The target is a nucleotidyltransferase domain-containing protein from Mucilaginibacter.

Target sequence: MDAIVADNLEEIKLLMQKHGVVKASLFGSAAKDTMTAESDVDFLVNFDSGLSIAEYGDNYFELIYALENLLQREVEIIAEKTLSNPYLIESINNSKVSLL

Starting nanobody, numbered sequentially along its chain: QVQLVESGGGLVQAGGSLRLSCAASGNLHSLRAVGWYRQTPGSQRELVATINIYGGGYAGNTNYVDSVKGRFTISGDNAKNTVYLQMSSLKPEDTAVYYCNLLDLDFDTGYPYRYWGQGTQVTVSS

Computed backbone of the complex, before any changes:
Amino acid sequence: MDAIVADNLEEIKLLMQKHGVVKASLFGSAAKDTMTAESDVDFLVNFDSGLSIAEYGDNYFELIYALENLLQREVEIIAEKTLSNPYLIESINNSKVSLL
Amino acid sequence: QVQLVESGGGLVQAGGSLRLSCAASGNLHSLRAVGWYRQTPGSQRELVATINIYGGGYAGNTNYVDSVKGRFTISGDNAKNTVYLQMSSLKPEDTAVYYCNLLDLDFDTGYPYRYWGQGTQVTVSS
Repeated sequence: MDAIVADNLEEIKLLMQKHGVVKASLFGSAAKDTMTAESDVDFLVNFDSGLSIAEYGDNYFELIYALENLLQREVEIIAEKTLSNPYLIESINNSKVSLL
Repeated sequence: QVQLVESGGGLVQAGGSLRLSCAASGNLHSLRAVGWYRQTPGSQRELVATINIYGGGYAGNTNYVDSVKGRFTISGDNAKNTVYLQMSSLKPEDTAVYYCNLLDLDFDTGYPYRYWGQGTQVTVSS
């Protein structure tokens, strides 16, 4: 786990919970400790199933902004419910590190 | 297809003002938010300001990073499908390429779309 995530882990978890995330994992270069200066920070998340689609959308985008402000780096969030590519799913599962 | 065009950049003296524009065109599903980012060479894009669309207009919540708070104002013109960044009290450290970012949600699928413009250069001389 890259230091950018490890050093901010408690604040990341609080932001995720505030925005309705019930499960979260780090994946990609930050999880494999292979980040470069151009690497995004990649999160796989599950939102509370009780959110309306409007609440889900607003929370999704607010969470991106909050994390990018915290980490001073571009962040990608993938909602697990939108995954359909089996190669991407396998790649994420091979690298992911549970955060919440 | 959706396209974003930033404009309004240029050279300005320290203490001066600029107004950036981000005009969106194309077929959106449901526009949820617009953000302004900036980037200097060798760095990642950093967030500057956001406006969340709420209730079908540009009257949503605004947020700013601490370094621009009180100096920059994000706003929208719903009639022109345009979002603005009013920059005042500009400093040399505000020199960057400024990018607009549009966040669009397909309510049928829940798929979030994120679109970027090509950027506009802002240069603040001392």

All structures and binding outcomes here are computer predictions, not measurements.

## Candidate 1

The binder takes L105→D, F107→T and R114→Q in CDR3. L105 rests against target I53 and Y56, F107 against target I53 and A54, and R114 forms a salt bridge with target E68. It seems that these changes are unfavorable to predicted binding, so the starting design remains the baseline. No reliable pose emerges. Losing both hydrophobic cover and a charge pair probably hurts, though the effects cannot be separated.

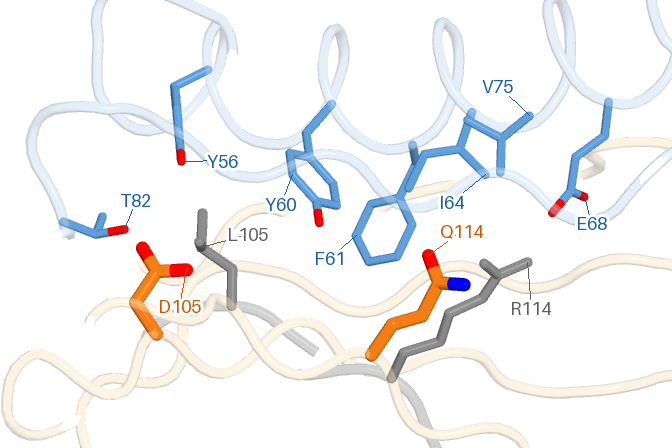
R114→Q and L105→D near target Y56, Y60 and E68, with old side chains gray, new ones orange and target residues blue. Here and below, any dashes link polar atoms that lie close in one sampled model; a bond that most other predictions lack is treated as absent in the text.

## Candidate 2

P112→E replaces a CDR3 proline lying against target Y60 and F61. Introducing it decreases the binder's predicted affinity, and it is dropped. The complex is not confidently modelled, plausibly because a carboxylate is costly to bury against aromatic rings.

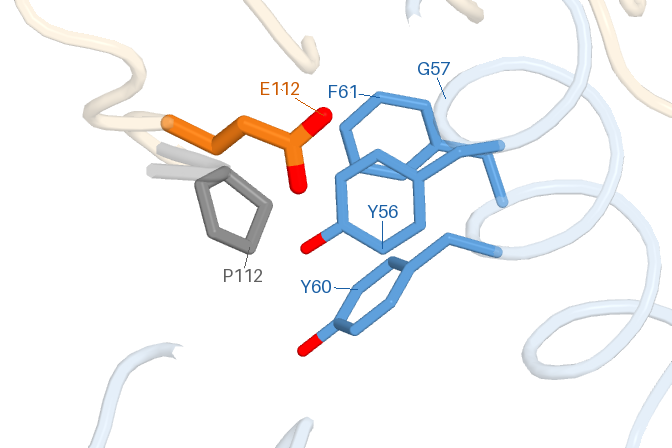
P112→E overlaid on the baseline pose, by target Y60 and F61.

## Candidate 3

R32→P in CDR1 accompanies P112→D. Binder R32 pairs with target D58 and leans on target F61, while P112 meets target Y60 and F61. The verdict is reduced predicted binding, and the baseline stays. The placement is uncertain. Another acid at 112 may be responsible, as may a proline that cannot reach as far as arginine.

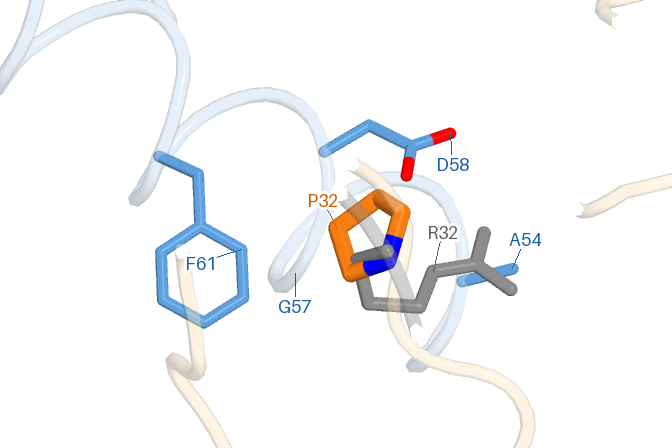
R32→P overlaid on the baseline pose, near target D58 and F61.

## Candidate 4

T109→S removes a methyl group from a CDR3 residue with no consistent target contact. The change is classed as roughly affinity-neutral in the prediction and is not kept. Serine makes no lasting contact either, which likely explains the indifference.

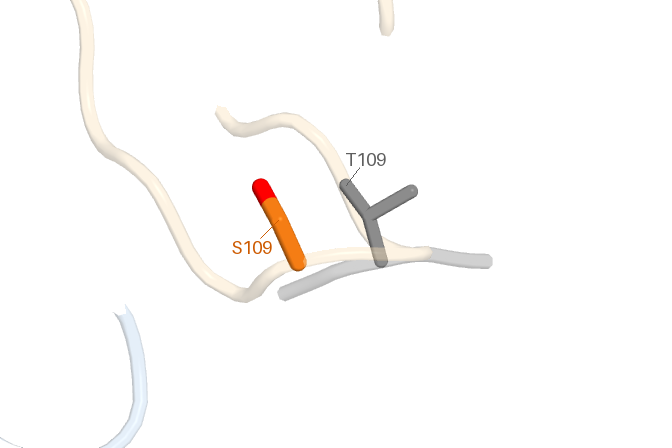
T109→S, with no target residue close enough to draw.

## Candidate 5

R32→I and A33→W alter CDR1, where R32 engages target D58 and F61, and A33 sits against target Y65. The pair appears unfavorable to predicted binding and is discarded. It yields no dependable pose. Isoleucine gives up the salt bridge, and tryptophan may not fit in an alanine's space.

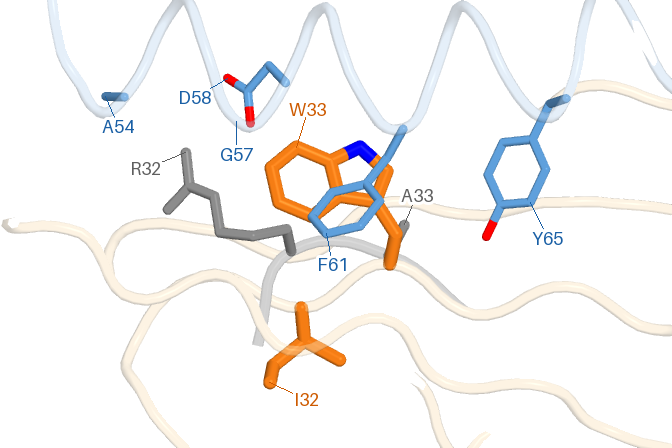
A33→W and R32→I overlaid on the baseline pose, near target D58, F61 and Y65.

## Candidate 6

Y54→F in CDR2 joins G110→N and R114→G in CDR3. Binder Y54 grazes target D58, the G110 backbone hydrogen-bonds to target Y56, and R114 pairs with target E68. Introducing all three lowers predicted affinity, so none is retained. The binder cannot be placed with confidence. The missing R114 charge is one suspect, but it is not isolated here.

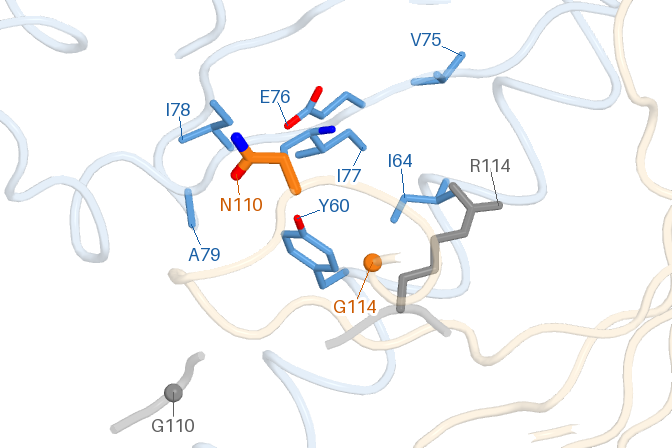
R114→G and G110→N overlaid on the baseline pose, near target Y60, I64 and V75.

## Candidate 7

The changes are N52→S in CDR2 and D106→R in CDR3. N52 hydrogen-bonds to target E62, whereas D106 has no regular partner on the target. The predicted verdict is reduced binding, and the baseline holds. No convincing pose results. Serine may be too short to reach target E62, or the charge reversal may disturb CDR3.

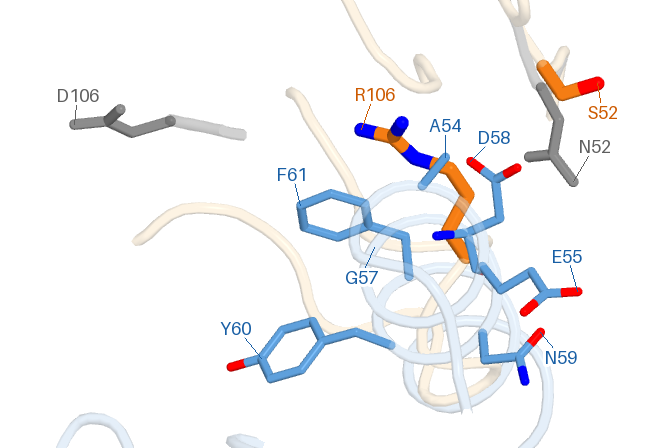
D106→R and N52→S overlaid on the baseline pose, near target D58 and F61.

## Candidate 8

L103→F changes a CDR3 leucine that contacts target F61 and Y65. The prediction classes it as affinity-enhancing, and it becomes the baseline. Phenylalanine keeps those partners and adds target I64. The larger ring probably fills this hydrophobic stretch of helix more completely.

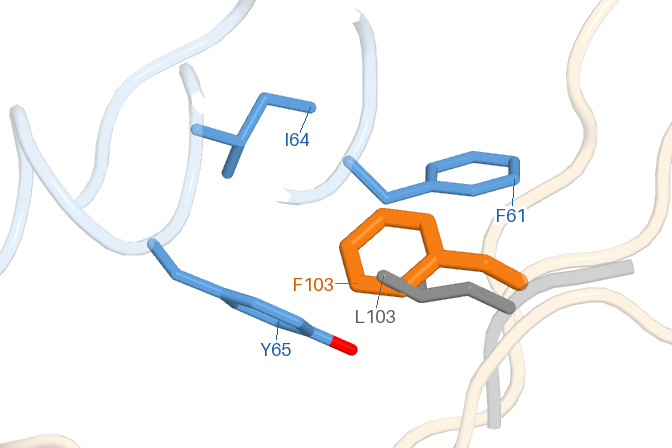
L103→F beside target F61, I64 and Y65.

## Candidate 9

P112→L replaces the proline, which in this baseline rests on target Y60. It seems inconsequential for predicted binding and is not adopted. In a different pose, L112 contacts target Y60 and F61, and its backbone hydrogen-bonds to that Y60. The site apparently accepts a nonpolar replacement more readily than an acid.

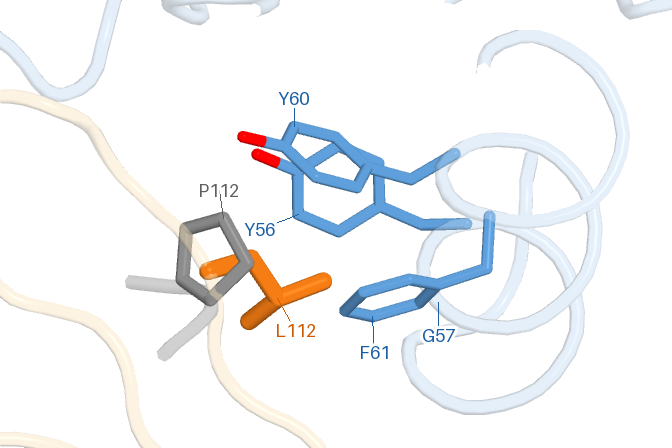
P112→L beside target Y60 and F61.

## Candidate 10

This candidate combines R32→M, Y54→L and G110→L. Binder R32 engages target D58 and F61, Y54 brushes target D58, and G110 makes a backbone hydrogen bond to target Y56. Introducing the set leaves predicted affinity about the same, and the baseline stays.

M32 lies against target G57 and F61, while L54 has no steady contact. L110 keeps the backbone bond and packs against target I53, Y56 and K81. The added packing may offset the lost salt bridge.

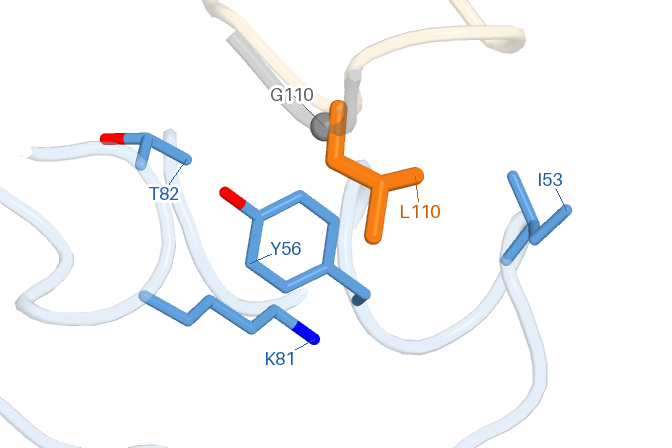
G110→L among target I53, Y56, K81 and T82.

## Candidate 11

R32→Y alone replaces the arginine that pairs with target D58 and rests on target F61. The verdict is weaker predicted binding, and the change is dropped. No trustworthy pose is found. Since methionine is tolerated in candidate 10, the ring's rigid bulk may matter as well as the lost charge.

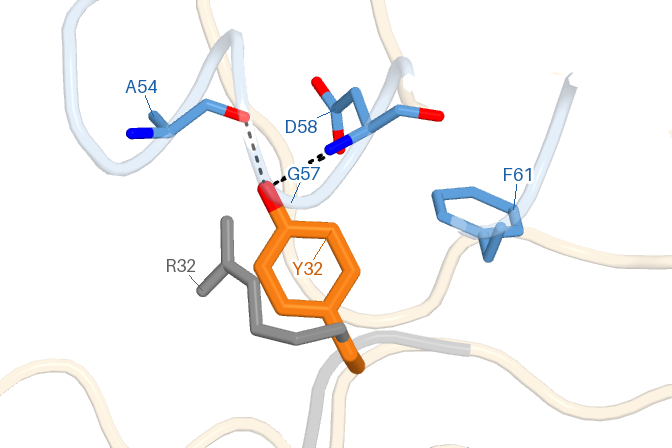
R32→Y overlaid on the baseline pose, near target D58 and F61.

## Candidate 12

T109→S and P112→L now come together. In the baseline, T109 skims target T82 and P112 contacts target Y60. The pair is classed as strongly affinity-enhancing in the prediction and becomes the baseline.

The pose shifts, with L112 against target Y60, F61 and I64, and S109 just touching target T82 and L83. Binder L31 gains target F61, binder N52 hydrogen-bonds to target D58, and binder N61 to target E62. Binder R32 loses its contacts, and Y37 its bond to target E68. Each change was neutral alone, so the gain seems to need both; perhaps serine lets the loop seat the leucine better.

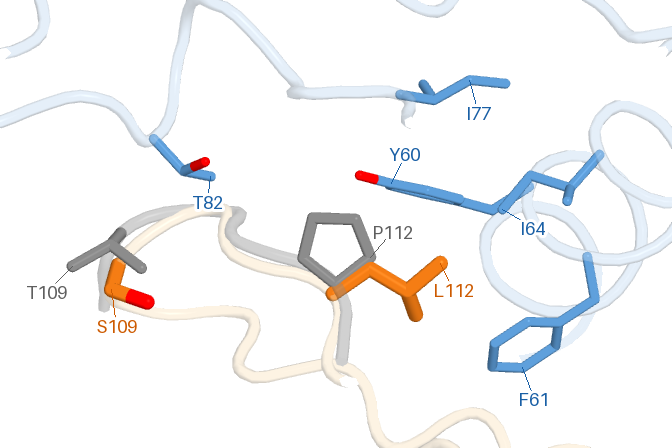
P112→L and T109→S near target Y60, F61, I64 and T82, with the old binder overlaid on the new pose.

## Candidate 13

A33→F and N52→R enlarge two binder residues. A33 contacts target F61 and Y65, and N52 hydrogen-bonds to target D58 and E62. Together they appear unfavorable to predicted binding and are discarded.

F33 has the same partners as alanine, while R52 forms a salt bridge with target D58. The pose moves, rearranging CDR3 contacts, and neither binder residue 52 nor binder N61 now bonds to target E62. The added bulk may push the binder out of its earlier fit.

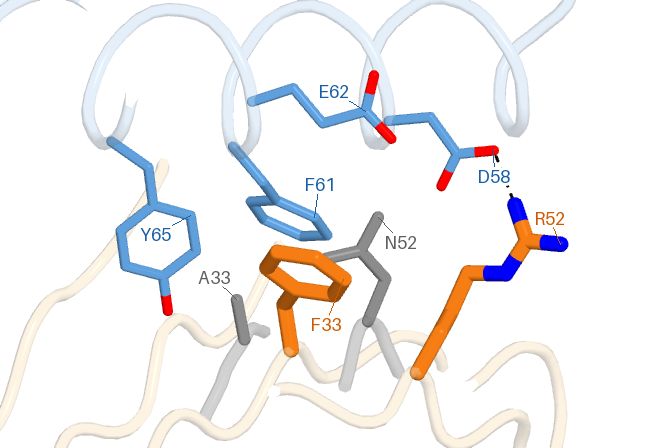
A33→F and N52→R beside target D58, F61, E62 and Y65.

## Candidate 14

Y111→H and R114→Y alter CDR3. Y111 rests on target L88, and R114 forms salt bridges with target E68 and E74. Introducing both sharply decreases predicted affinity, and the baseline stands. The model settles on no reliable pose. Removing a positive charge from between glutamates is a likely cause, although histidine may contribute.

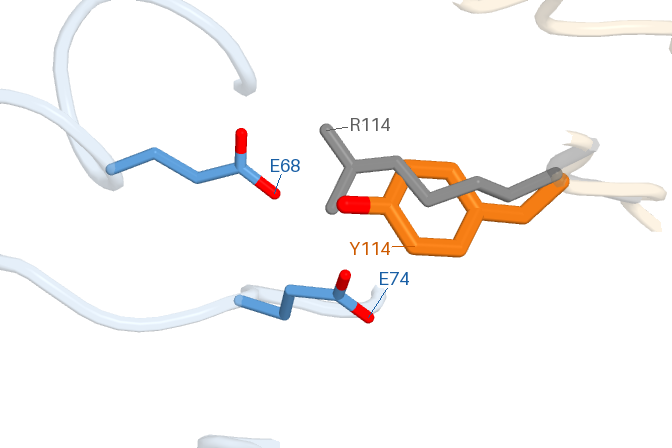
R114→Y overlaid on the baseline pose, near target E68 and E74.

## Candidate 15

The changes are F107→Y, S109→T and Y111→R. F107 contacts target Y56, S109 grazes target T82 and L83, and Y111 lies on target L88. The verdict is reduced predicted binding, so none is kept.

The binder docks differently. Y107 meets target T82 and bonds through its backbone to target S84, T109 brushes target I78, L83 and L88, and R111 pairs with target E76. These contacts apparently do not repay the loss of the earlier arrangement.

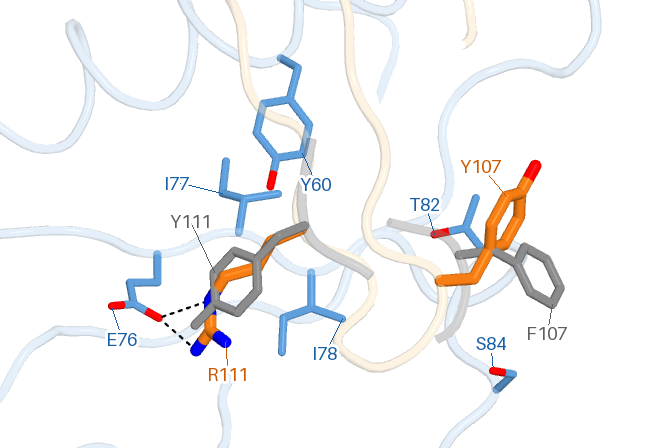
F107→Y and Y111→R near target E76, T82 and S84, with the old binder overlaid on the new pose.

## Candidate 16

Y54→L and G57→N in CDR2 accompany Y111→V in CDR3. Binder Y54 contacts target A54 and hydrogen-bonds to target D58, binder G57 has no steady contact, and Y111 rests on target L88. The prediction classes the set as affinity-enhancing, making it the baseline.

V111 sits against target T82, while L54 and N57 make no consistent contact. A pose shift restores binder R32 to target D58 and F61, and binder Y37 to target E68. The contacts that binder L31, N52 and N61 gained in candidate 12 disappear. The repositioning may explain the gain, but no single change can be credited.

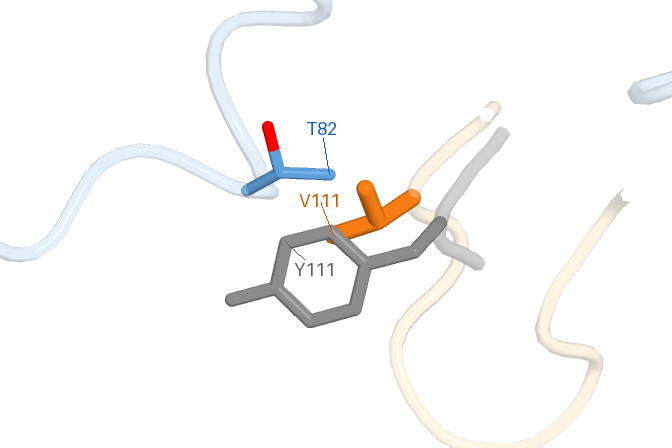
Y111→V beside target T82, with the old binder overlaid on the new pose.

## Candidate 17

T50→I replaces a CDR2 threonine that contacts target Y65. It seems highly unfavorable to predicted binding and is dropped. Isoleucine still touches that tyrosine, but binder A33 no longer does. The larger side chain may crowd the ring, though this modest contact difference hardly explains so large a drop.

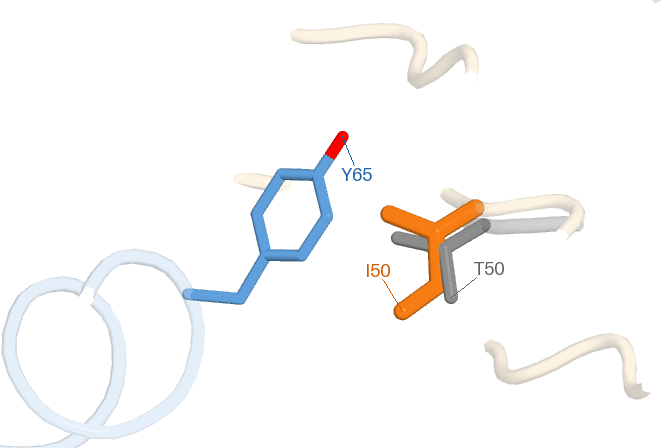
T50→I beside target Y65.

## Candidate 18

F103→L, F107→Y and S109→T alter CDR3. F103 contacts target F61, I64 and Y65, F107 rests on target I53, and S109 skims target T82. Introducing them greatly lowers predicted affinity, and the baseline stays.

L103 loses target I64, while Y107 and T109 keep their predecessors' partners. Binder R45 gains a salt bridge with target E74, and R114 a hydrogen bond to the backbone of target V75. Candidate 8 suggests that losing the ring at 103 accounts for part of the decline.

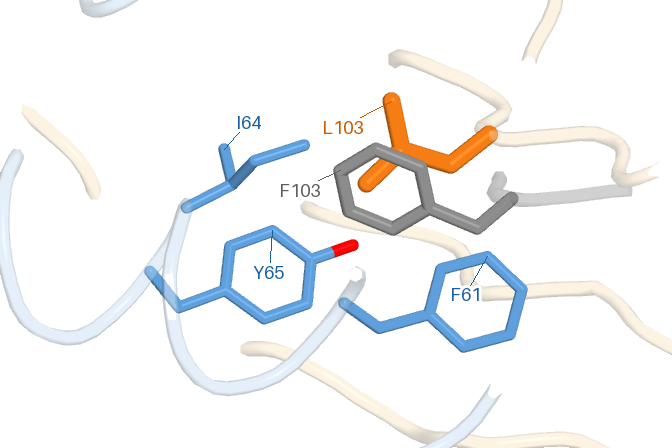
F103→L beside target F61, I64 and Y65.

## Candidate 19

R32→F replaces the arginine, which again engages target D58 and F61. The verdict is greatly reduced predicted binding, and the change is not kept. The pose differs, and F32 makes no stable target contact. As with tyrosine, a rigid ring seems a poor substitute for a long, flexible chain.

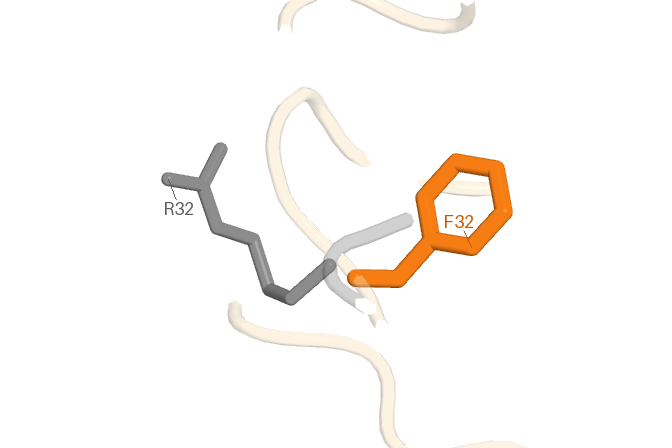
R32→F with the old binder overlaid on the new pose and no target residue close enough to draw.

## What the target wants

The best design is candidate 16, which carries Y54→L, G57→N, L103→F, T109→S, Y111→V and P112→L. It has a confidently modelled interface and is predicted to bind far better than the start.

Final sequence: QVQLVESGGGLVQAGGSLRLSCAASGNLHSLRAVGWYRQTPGSQRELVATINILGGNYAGNTNYVDSVKGRFTISGDNAKNTVYLQMSSLKPEDTAVYYCNLFDLDFDSGVLYRYWGQGTQVTVSS

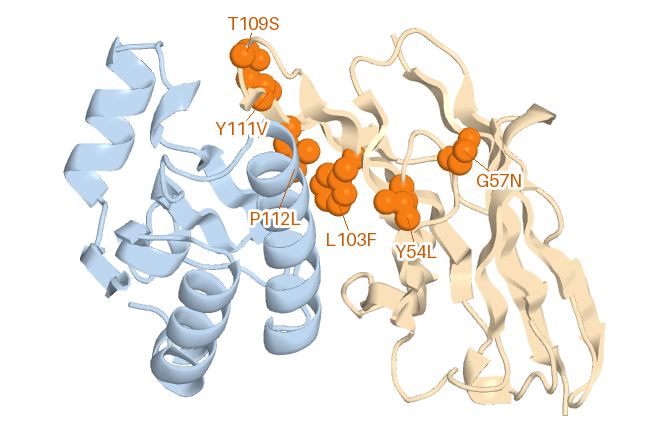
The final complex, with the target pale blue, the binder pale orange and side chains that differ from the start as orange spheres.

The predictions favor nonpolar cover for the helical face formed by target Y60, F61, I64 and Y65. That means phenylalanine at binder 103 and leucine at 112, the latter together with S109. Small A33 and T50 suit target Y65, alongside framework Y37 and L47. Binder L105 and F107 cover target I53, and V111 meets target T82.

Around this core, the modelled interface favors partners for the target's acids: binder R32 for D58, binder N52 for E62, and binder R114 and Y37 for E68. Hydrogen bonds from the binder's G110 backbone to target Y56, and from its Q44 to the target's A37 backbone, complete the site.

The predictions disfavor acids at binder 112, aromatic rings at 32 and isoleucine at 50. Enlarging binder A33, replacing N52 or removing R114 also looks risky, though these are tested only alongside other changes.